The target was a protein from Methanomicrobiales annotated as a metanogen output domain-containing protein, and the sequence used may represent a single domain of it.

Target sequence: MPDPNPIPDDVKWRLAAEFSAKLPFLYDRAFRAELGDRYDEIEQEVWMEAAASAFEIAKILSLPVGTAKDVAETMRTVMVILFGPEFKSETLEVSKDGAVIVIRRCPFLSGKIDADSTGGHAFRKCMAFTLTAVPRLNNGFSARFVRTMCTGDRQCEIKVGKSEPAATGRAAKK

The binding site combined an acidic helical edge, a hydrophobic patch between helices and a neighboring stretch of strand and loop. The binder was a 70-residue minibinder.

Starting design: MIDVKKKVEEILKNMPPGNFEALRKLFERVINDDELVDEFIEELKKRAGGDEFLKAQIIYYEIEVRKARQ

Folding the sequences together gives this model.
């Protein structure tokens, strides 16, 4: 039987995305109280693994990943899906092999979630996720953070640019 | 499959200019020696000091280096 008063799908998504944005900070606070700075590496490894979700979402939705602009646009789409409509950004195409994601509004810094502006706790999560996700989407590209609101800049700027080829056999052993 | 040399070089590019030259020269001597790569990463951490932004990036690349060895 259908539910006579179903909750709209966009409301469910917004609530789930808000939970997704908040939960990592609850874990951070709890584990950092026990582990101190040793939690930094554990948390970054978790977010590096979580970056697989960017590839999975891109695949399910057939999102383009062929150019730097494509990768930047796809990352923005993934971030909206996972963290909700408070993620406001745009893409600037710099060249055919370069793009910048400009972030103007971040759900982690809405004042409801990130209470530790001096510790960079939001940055560690965002950075590990993004640096891992971009080359997973297309191994010809990498990401670099140029400016961050987490450290006092007026907006975040993430450059997606062409990776250099592997130079030695040592790195190819996998 | 992560190019360890390239990732360490990206760390160097992001450091203040005065620190990069000395660390680049050391890195160029150690690129194929895991123990010297580890020493280089520890030196980067020391030179980062209290810059939490840079320290997070160094930790990220340390994790990638460790995973590349597995």
């Amino acid at each position: 039987m259908p539910d006579p008063n179903p909750i709209p799908d966009d409301v469910k998504w917004r609530l789930a995305a808000e939970f997704s944005a908040k939960l990592p900070f609850l874990y951070d606070r709890a584990f950092r109280a026990e582990l101190g700075d040793r939690y930094d590496e554990i948390e970054q490894e978790v977010w590096m693994e979580a970056a697989a979700s960017a590839f999975e979402i891109a695949k399910i939705l057939s999102l383009p990943v062929g150019t730097a602009k494509d990768v930047a646009e796809t990352m923005r789409t993934v971030m909206v899906i996972l963290f909700g409509p408070e993620f406001k950004s745009e893409t600037l195409e710099v060249s055919k092999d370069g793009a910048v994601i400009v972030i103007r509004r971040c759900p982690f810094l809405s004042g409801k979630i990130d209470a530790d502006s001096t510790g960079g706790h939001a940055f560690r999560k965002c950075m590990a996720f993004t640096l891992t996700a971009v080359p997973r989407l297309n191994n010809g590209f990498s990401a670099r953070f140029v400016r961050t609101m987490c450290t006092g800049d007026r907006q975040c700027e993430i450059k997606v640019g062409k990776s250099e080829p592997a130079a030695t056999g040592r790195a190819a052993k996998k | 499959m992560i190019d360890v040399k390239k990732k360490v070089e990206e760390i160097l590019k992001n450091m203040p200019p005065g620190n990069f030259e000395a660390l680049r020269k050391l890195f160029e001597r150690v690129i194929n020696d895991d123990e010297l790569v580890d020493e280089f990463i520890e030196e980067l951490k020391k030179r980062a000091g209290g810059d939490e932004f840079l320290k997070a990036q160094i930790i990220y690349y340390e994790i990638e280096v460790r995973k590349a060895r597995q």

Initially, binder helix 4 supplied most of the contacts. Its F53, A56 and Q57 gathered around target F123, its Y60 lay in the hydrophobic patch, and its I59, I63 and R66 followed the acidic edge. Each replacement was made on the best design so far, called the baseline. All structures were modeled and all effects on binding estimated from them, without experimental testing.

## Step 1: A56L

Replacing A56 in binder helix 4 with leucine sharply reduced predicted binding. The alanine had nestled against target F123 and R124 while its backbone hydrogen-bonded to Q44. With leucine, no reliable binding arrangement emerged, suggesting that the space was too tight for a larger side chain. Alanine was retained.

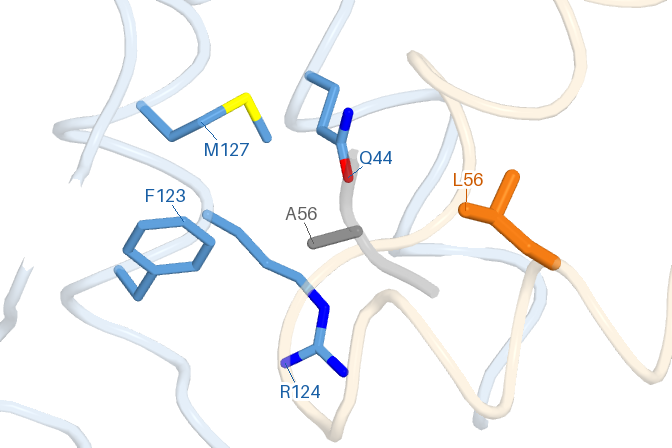
A56L is overlaid on the earlier pose near target Q44, F123, R124 and M127, with the old side chain gray, the new one orange and target residues blue. The close-ups each come from a single predicted structure, whose polar contacts are dashed; a bond that most other predictions lack is treated as absent in the text.

## Step 2: Q57H

At the next position, Q57H was strongly disfavored by the calculation. Glutamine had rested on target F123, whereas the histidine variant could not be placed with confidence. The rigid imidazole ring may have fitted poorly beside that aromatic side chain, and the baseline stood.

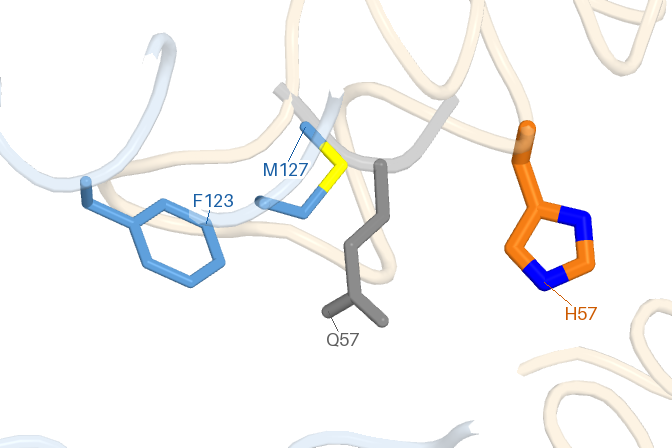
Q57H is superimposed on the earlier pose beside target F123 and M127.

## Step 3: E52D

E52D, also in helix 4, was predicted to be very harmful and was discarded. Glutamate had formed a salt bridge with target R124, and the variant had no dependable pose. Aspartate preserves the charge but holds it one methylene closer to the backbone, so geometry or its weaker preference for helices may have been responsible.

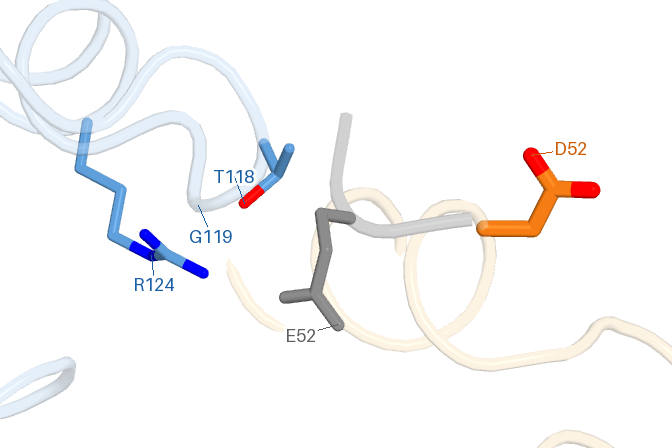
E52D is laid onto the earlier pose near target T118, G119 and R124.

## Step 4: V4P

Predicted binding was essentially unchanged by V4P in helix 1. Neither residue made a lasting contact with the target, although binder F20 gained packing against target F145. Proline often disrupts helices but was perhaps tolerated this near the start of the chain. The replacement was not carried forward.

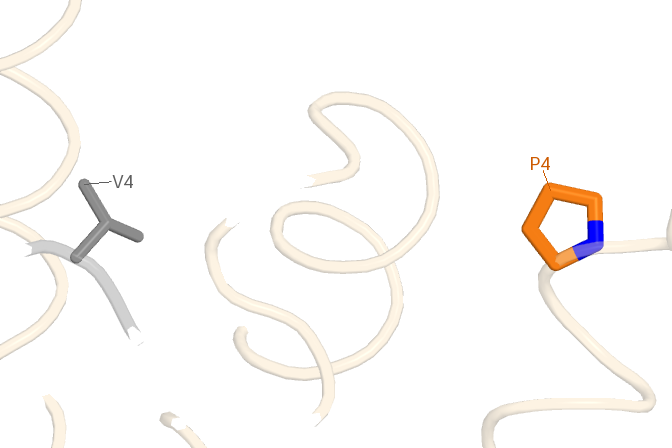
V4P is shown with the old binder laid onto the new pose and no target residue close enough to draw.

## Step 5: R69D

Reversing the charge near the end of helix 4 with R69D made predicted affinity fall steeply. Binder R69 had been close to target R170, so an acid might have been expected to relieve repulsion. Instead, the variant lacked a convincing pose, a result the contacts did not explain. Arginine stayed.

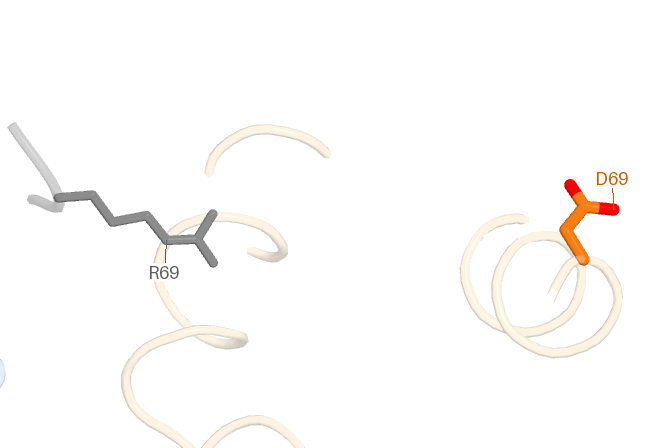
R69D is overlaid on the earlier pose, with no target residue within drawing range.

## Step 6: I63Y

The helix 4 replacement I63Y came out far behind in the prediction. Isoleucine had fitted among target E41, Q44, E45 and M48, and the tyrosine variant found no well-defined placement. A long aromatic side chain probably could not occupy the space that suited a compact aliphatic one. The starting design remained the baseline.

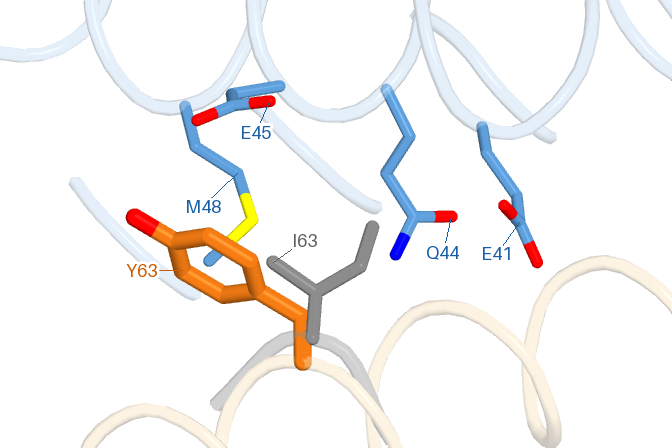
I63Y is shown with target E41, Q44, E45 and M48.

## Step 7: I59R

With I59R, one helical turn earlier, predicted affinity rose greatly. Isoleucine had lain against target E41 and Q44, and arginine preserved both contacts while adding a salt bridge to E41. Its long side chain and positive tip appeared better matched to this acidic edge.

The binder also shifted, bringing its P17 against target R147 and its F20 against target F123 and F145. The benefit may therefore have extended beyond the new charge pair. This variant became the baseline.

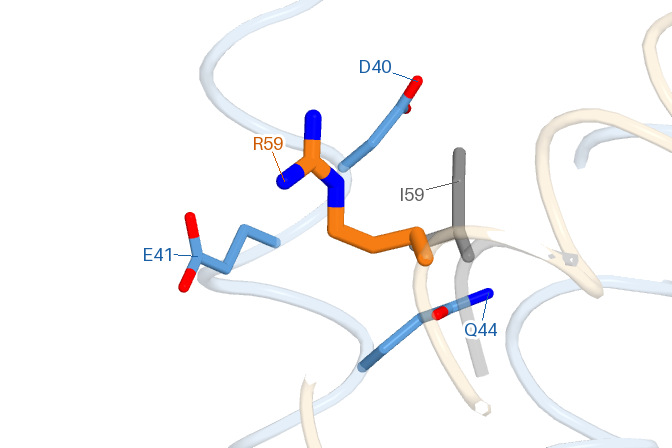
I59R appears beside target D40, E41 and Q44.

## Step 8: A56L

Repeated on the new baseline, A56L was again predicted to be very harmful. Alanine had still contacted target Q44, F123 and R124, and leucine again left the complex poorly defined. The shifted binder apparently offered no extra room here, so alanine was kept.

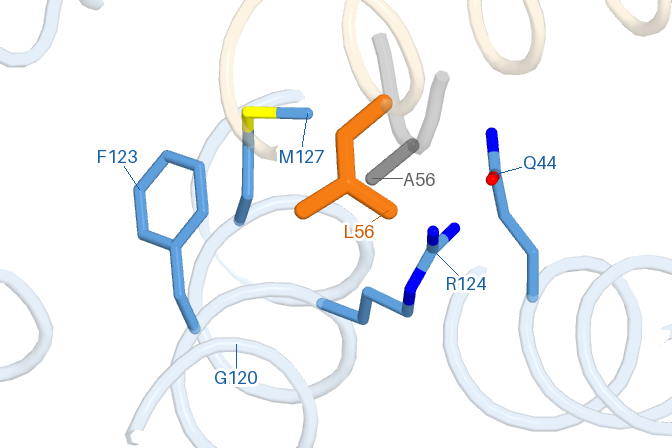
A56L is shown among target Q44, G120, F123, R124 and M127.

## Step 9: D33F

The calculation strongly disfavored D33F, in a binder loop. Aspartate had no persistent target contact, yet the variant could not be positioned reliably and was dropped. The contacts offered no explanation, although exchanging a small charged residue for a large hydrophobic one could have altered the loop.

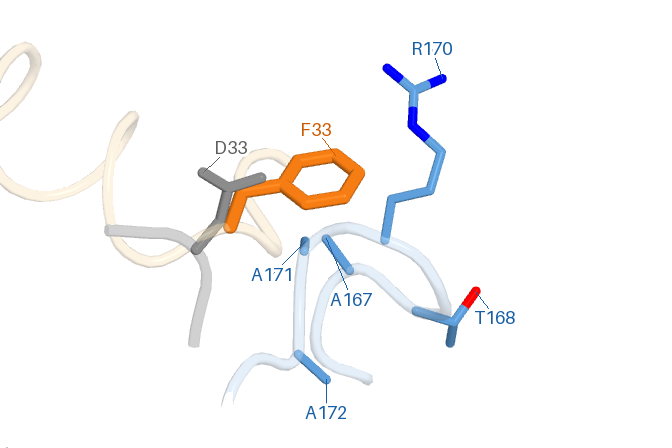
D33F is superimposed on the earlier pose near target A167, T168, R170, A171 and A172.

## Step 10: F20S

Predicted binding was greatly reduced by F20S in helix 2. The phenylalanine had pressed against target F123, F145 and T148, and no trustworthy pose remained with serine. A small polar side chain presumably could not replace the ring in this aromatic cluster. The baseline kept F20.

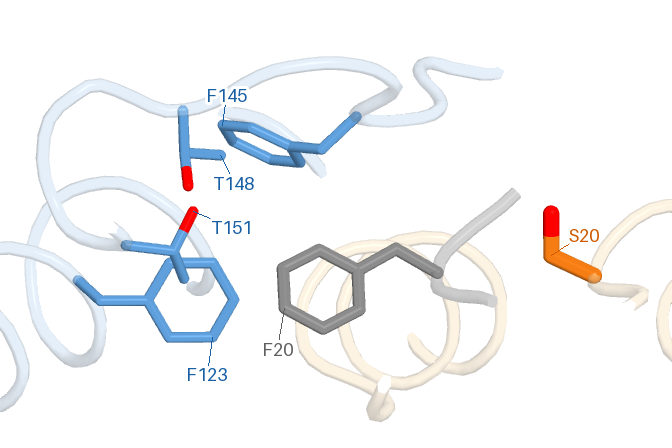
F20S is laid onto the earlier pose with target F123, F145, T148 and T151.

## Step 11: N32S

The loop replacement N32S came out far behind the baseline in the prediction. Asparagine had only grazed target A166 and A172, whereas serine settled against T168 and the binder moved. Binder P17 lost its contact with target R147, and binder E21 lost both a backbone hydrogen bond to target F145 and a salt bridge to K159. These losses probably outweighed the local gain, and asparagine was retained.

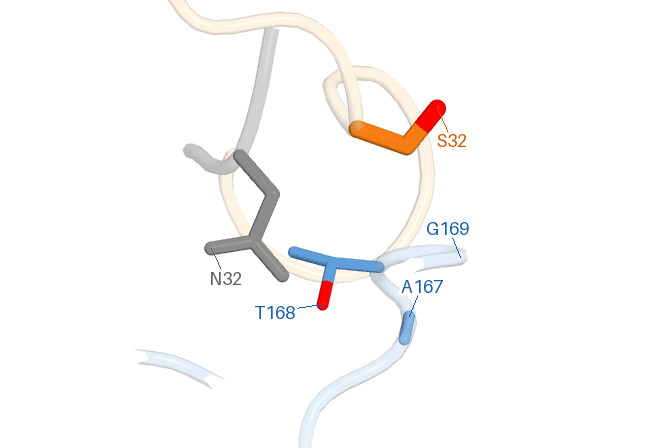
N32S is shown near target A167, T168 and G169, with the old binder laid onto the new pose.

## Step 12: R24Q

R24Q in helix 2 was predicted to be helpful. Arginine had lain against target R144, another positive residue. Glutamine kept that contact, reached target L131 and hydrogen-bonded to the backbone of F145. A neutral amide plausibly suited the exposed strand while avoiding repulsion.

Elsewhere, binder N19 gained packing with target V146, binder F20 exchanged packing on target F145 for a backbone hydrogen bond, and binder R29 formed a salt bridge with target E164. Contacts from binder P17 to target R147 and from binder E28 to target S142 lost their packing and hydrogen bond, respectively. R24Q joined I59R in the baseline.

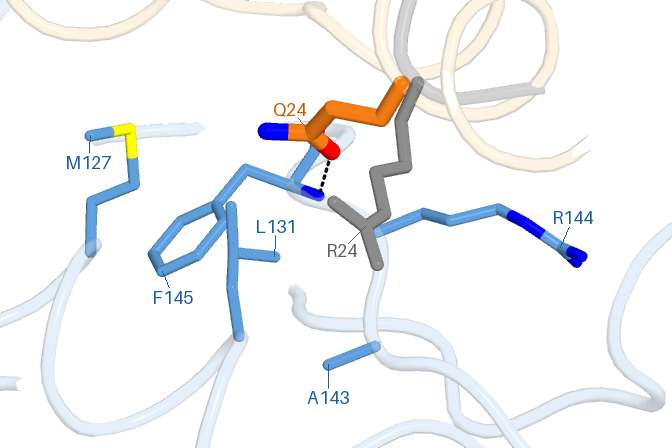
R24Q appears with target M127, L131, A143, R144 and F145.

## Step 13: F53Y

Adding a hydroxyl in helix 4 through F53Y left predicted binding about the same. Both rings contacted target G119, G120, F123, C150 and T151, and tyrosine added a hydrogen bond to the C150 backbone. Elsewhere, binder K55 paired with target D37, while the R29 salt bridge and binder K67's contact with target E45 disappeared. The shared ring packing seemed to matter most, and phenylalanine stayed.

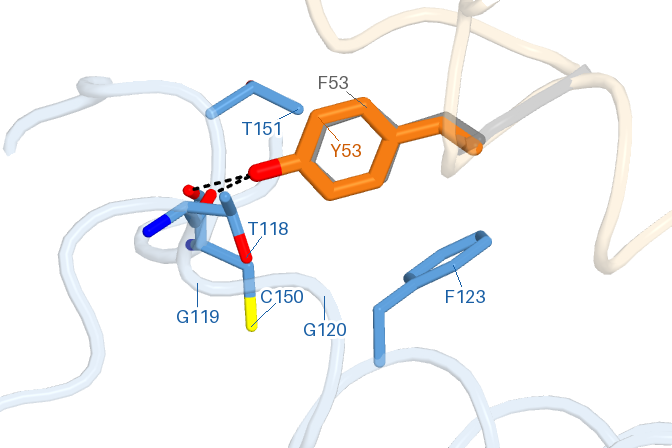
F53Y is shown with target T118, G119, G120, F123, C150 and T151.

## Step 14: M1G

Predicted affinity fell with M1G at the binder's N terminus. Neither residue touched the target consistently. Binder F20 and E28 regained their earlier interactions, but the F20 backbone hydrogen bond vanished, as did packing by binder N19 and Q57. How the replacement produced these distant changes was unclear, and it was not adopted.

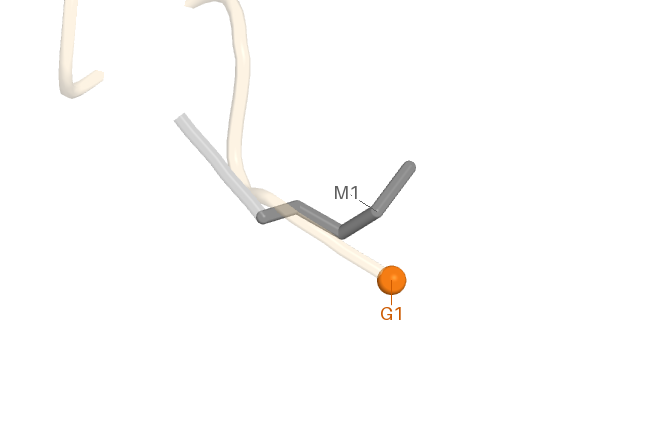
M1G is shown with the old binder laid onto the new pose and no target residue near enough to draw.

## Step 15: E64Q

E64Q in helix 4 was predicted to be harmless, with no clear benefit. Glutamate had only brushed target M48, whereas glutamine packed against it. Binder K67 moved from target E45 to M48 and binder Y60 gained a backbone hydrogen bond to target Q44. However, salt bridges from binder R29 and R59 to target E164 and D40, respectively, were lost. Gains and losses may have canceled, and the baseline stood.

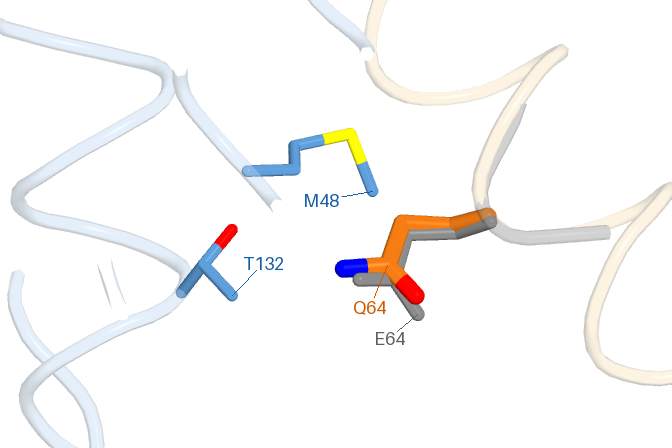
E64Q appears beside target M48 and T132.

## Step 16: E52Q

Neutralizing binder position 52 with E52Q left predicted affinity roughly level. The salt bridge to target R124 gave way to glancing contacts with D40 and R124. The bridge thus appeared dispensable on this baseline, suggesting that aspartate's earlier penalty reflected its shorter shape or helix preference. Glutamate was kept.

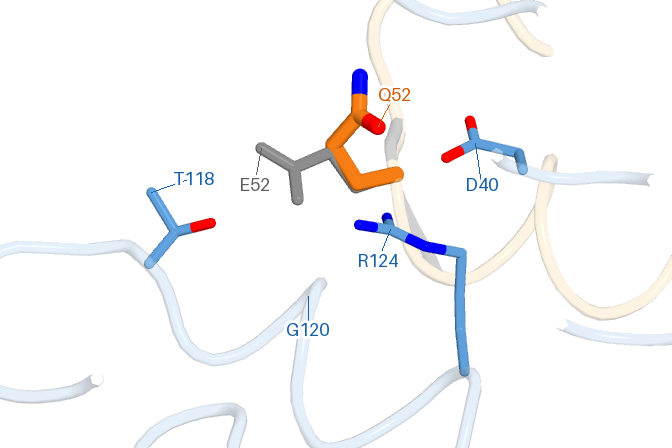
E52Q is shown with target D40, T118, G120 and R124.

## Step 17: Q57I

The calculation neither favored nor disfavored Q57I. Like glutamine, isoleucine lay against target F123 and M127. Binder Q24 gained a hydrogen bond to the target A143 backbone, while binder F20, Q24 and K67 lost some packing. Position 57 apparently did not require an amide, so histidine's problem may have been shape, although it was tried on a different baseline. Glutamine remained.

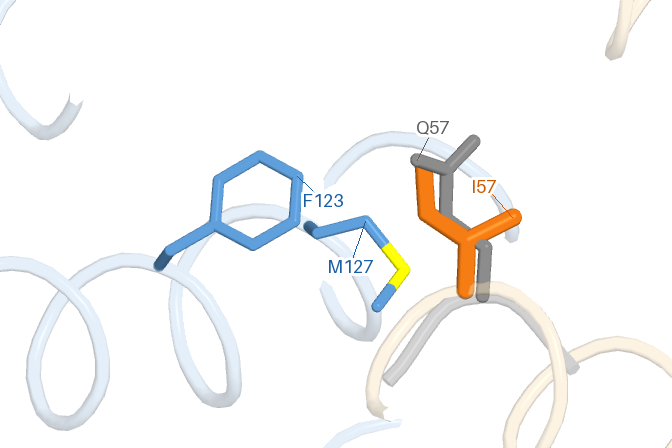
Q57I appears beside target F123 and M127.

## Step 18: R29K

Predicted binding was effectively unchanged by R29K in helix 2. Lysine preserved the packing against target E164 and the backbone hydrogen bond with A167, but lost the E164 salt bridge. That charge pair seemed to contribute little, and the replacement was not carried forward.

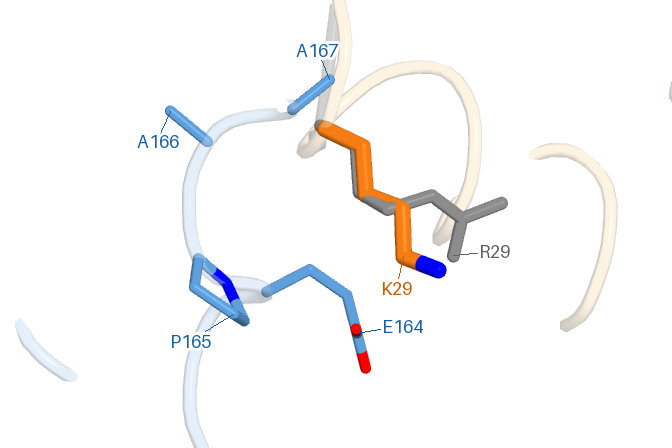
R29K is shown with target E164, P165, A166 and A167.

## The resulting design

The best design overall carried I59R and R24Q. It came out far ahead of the start in the prediction, with a confidently modeled interface.

Final sequence: MIDVKKKVEEILKNMPPGNFEALQKLFERVINDDELVDEFIEELKKRAGGDEFLKAQIRYYEIEVRKARQ

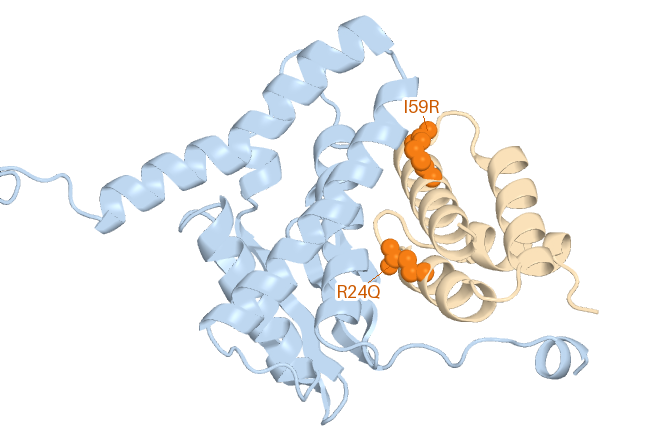
The whole final complex is shown with the target pale blue, the binder pale orange and the side chains changed by R24Q and I59R as orange spheres.

The predictions favored a binder that engaged the target's helices through helix 4 and its strand through helix 2. Around target F123, this meant aromatic rings at binder positions 20 and 53, a small residue at 56, and glutamine or isoleucine at 57. Along the acidic edge, it meant arginine at 59 and a compact hydrophobic residue at 63. At the strand, a neutral hydrogen-bonding amide was preferred at binder position 24, alongside backbone pairing of binder F20 and E21 with target F145.

Binder Y60 filled the hydrophobic patch and hydrogen-bonded to target T132, while binder R66 paired with target E41 and E45, although neither was varied. The salt bridges at binder positions 29 and 52 appeared optional.

The predictions argued against added bulk at binder positions 56 and 63, loss of the ring at 20, histidine at 57 and aspartate at 52. They also disfavored M1G, N32S, D33F and R69D, so having few target contacts did not make a position safe to replace.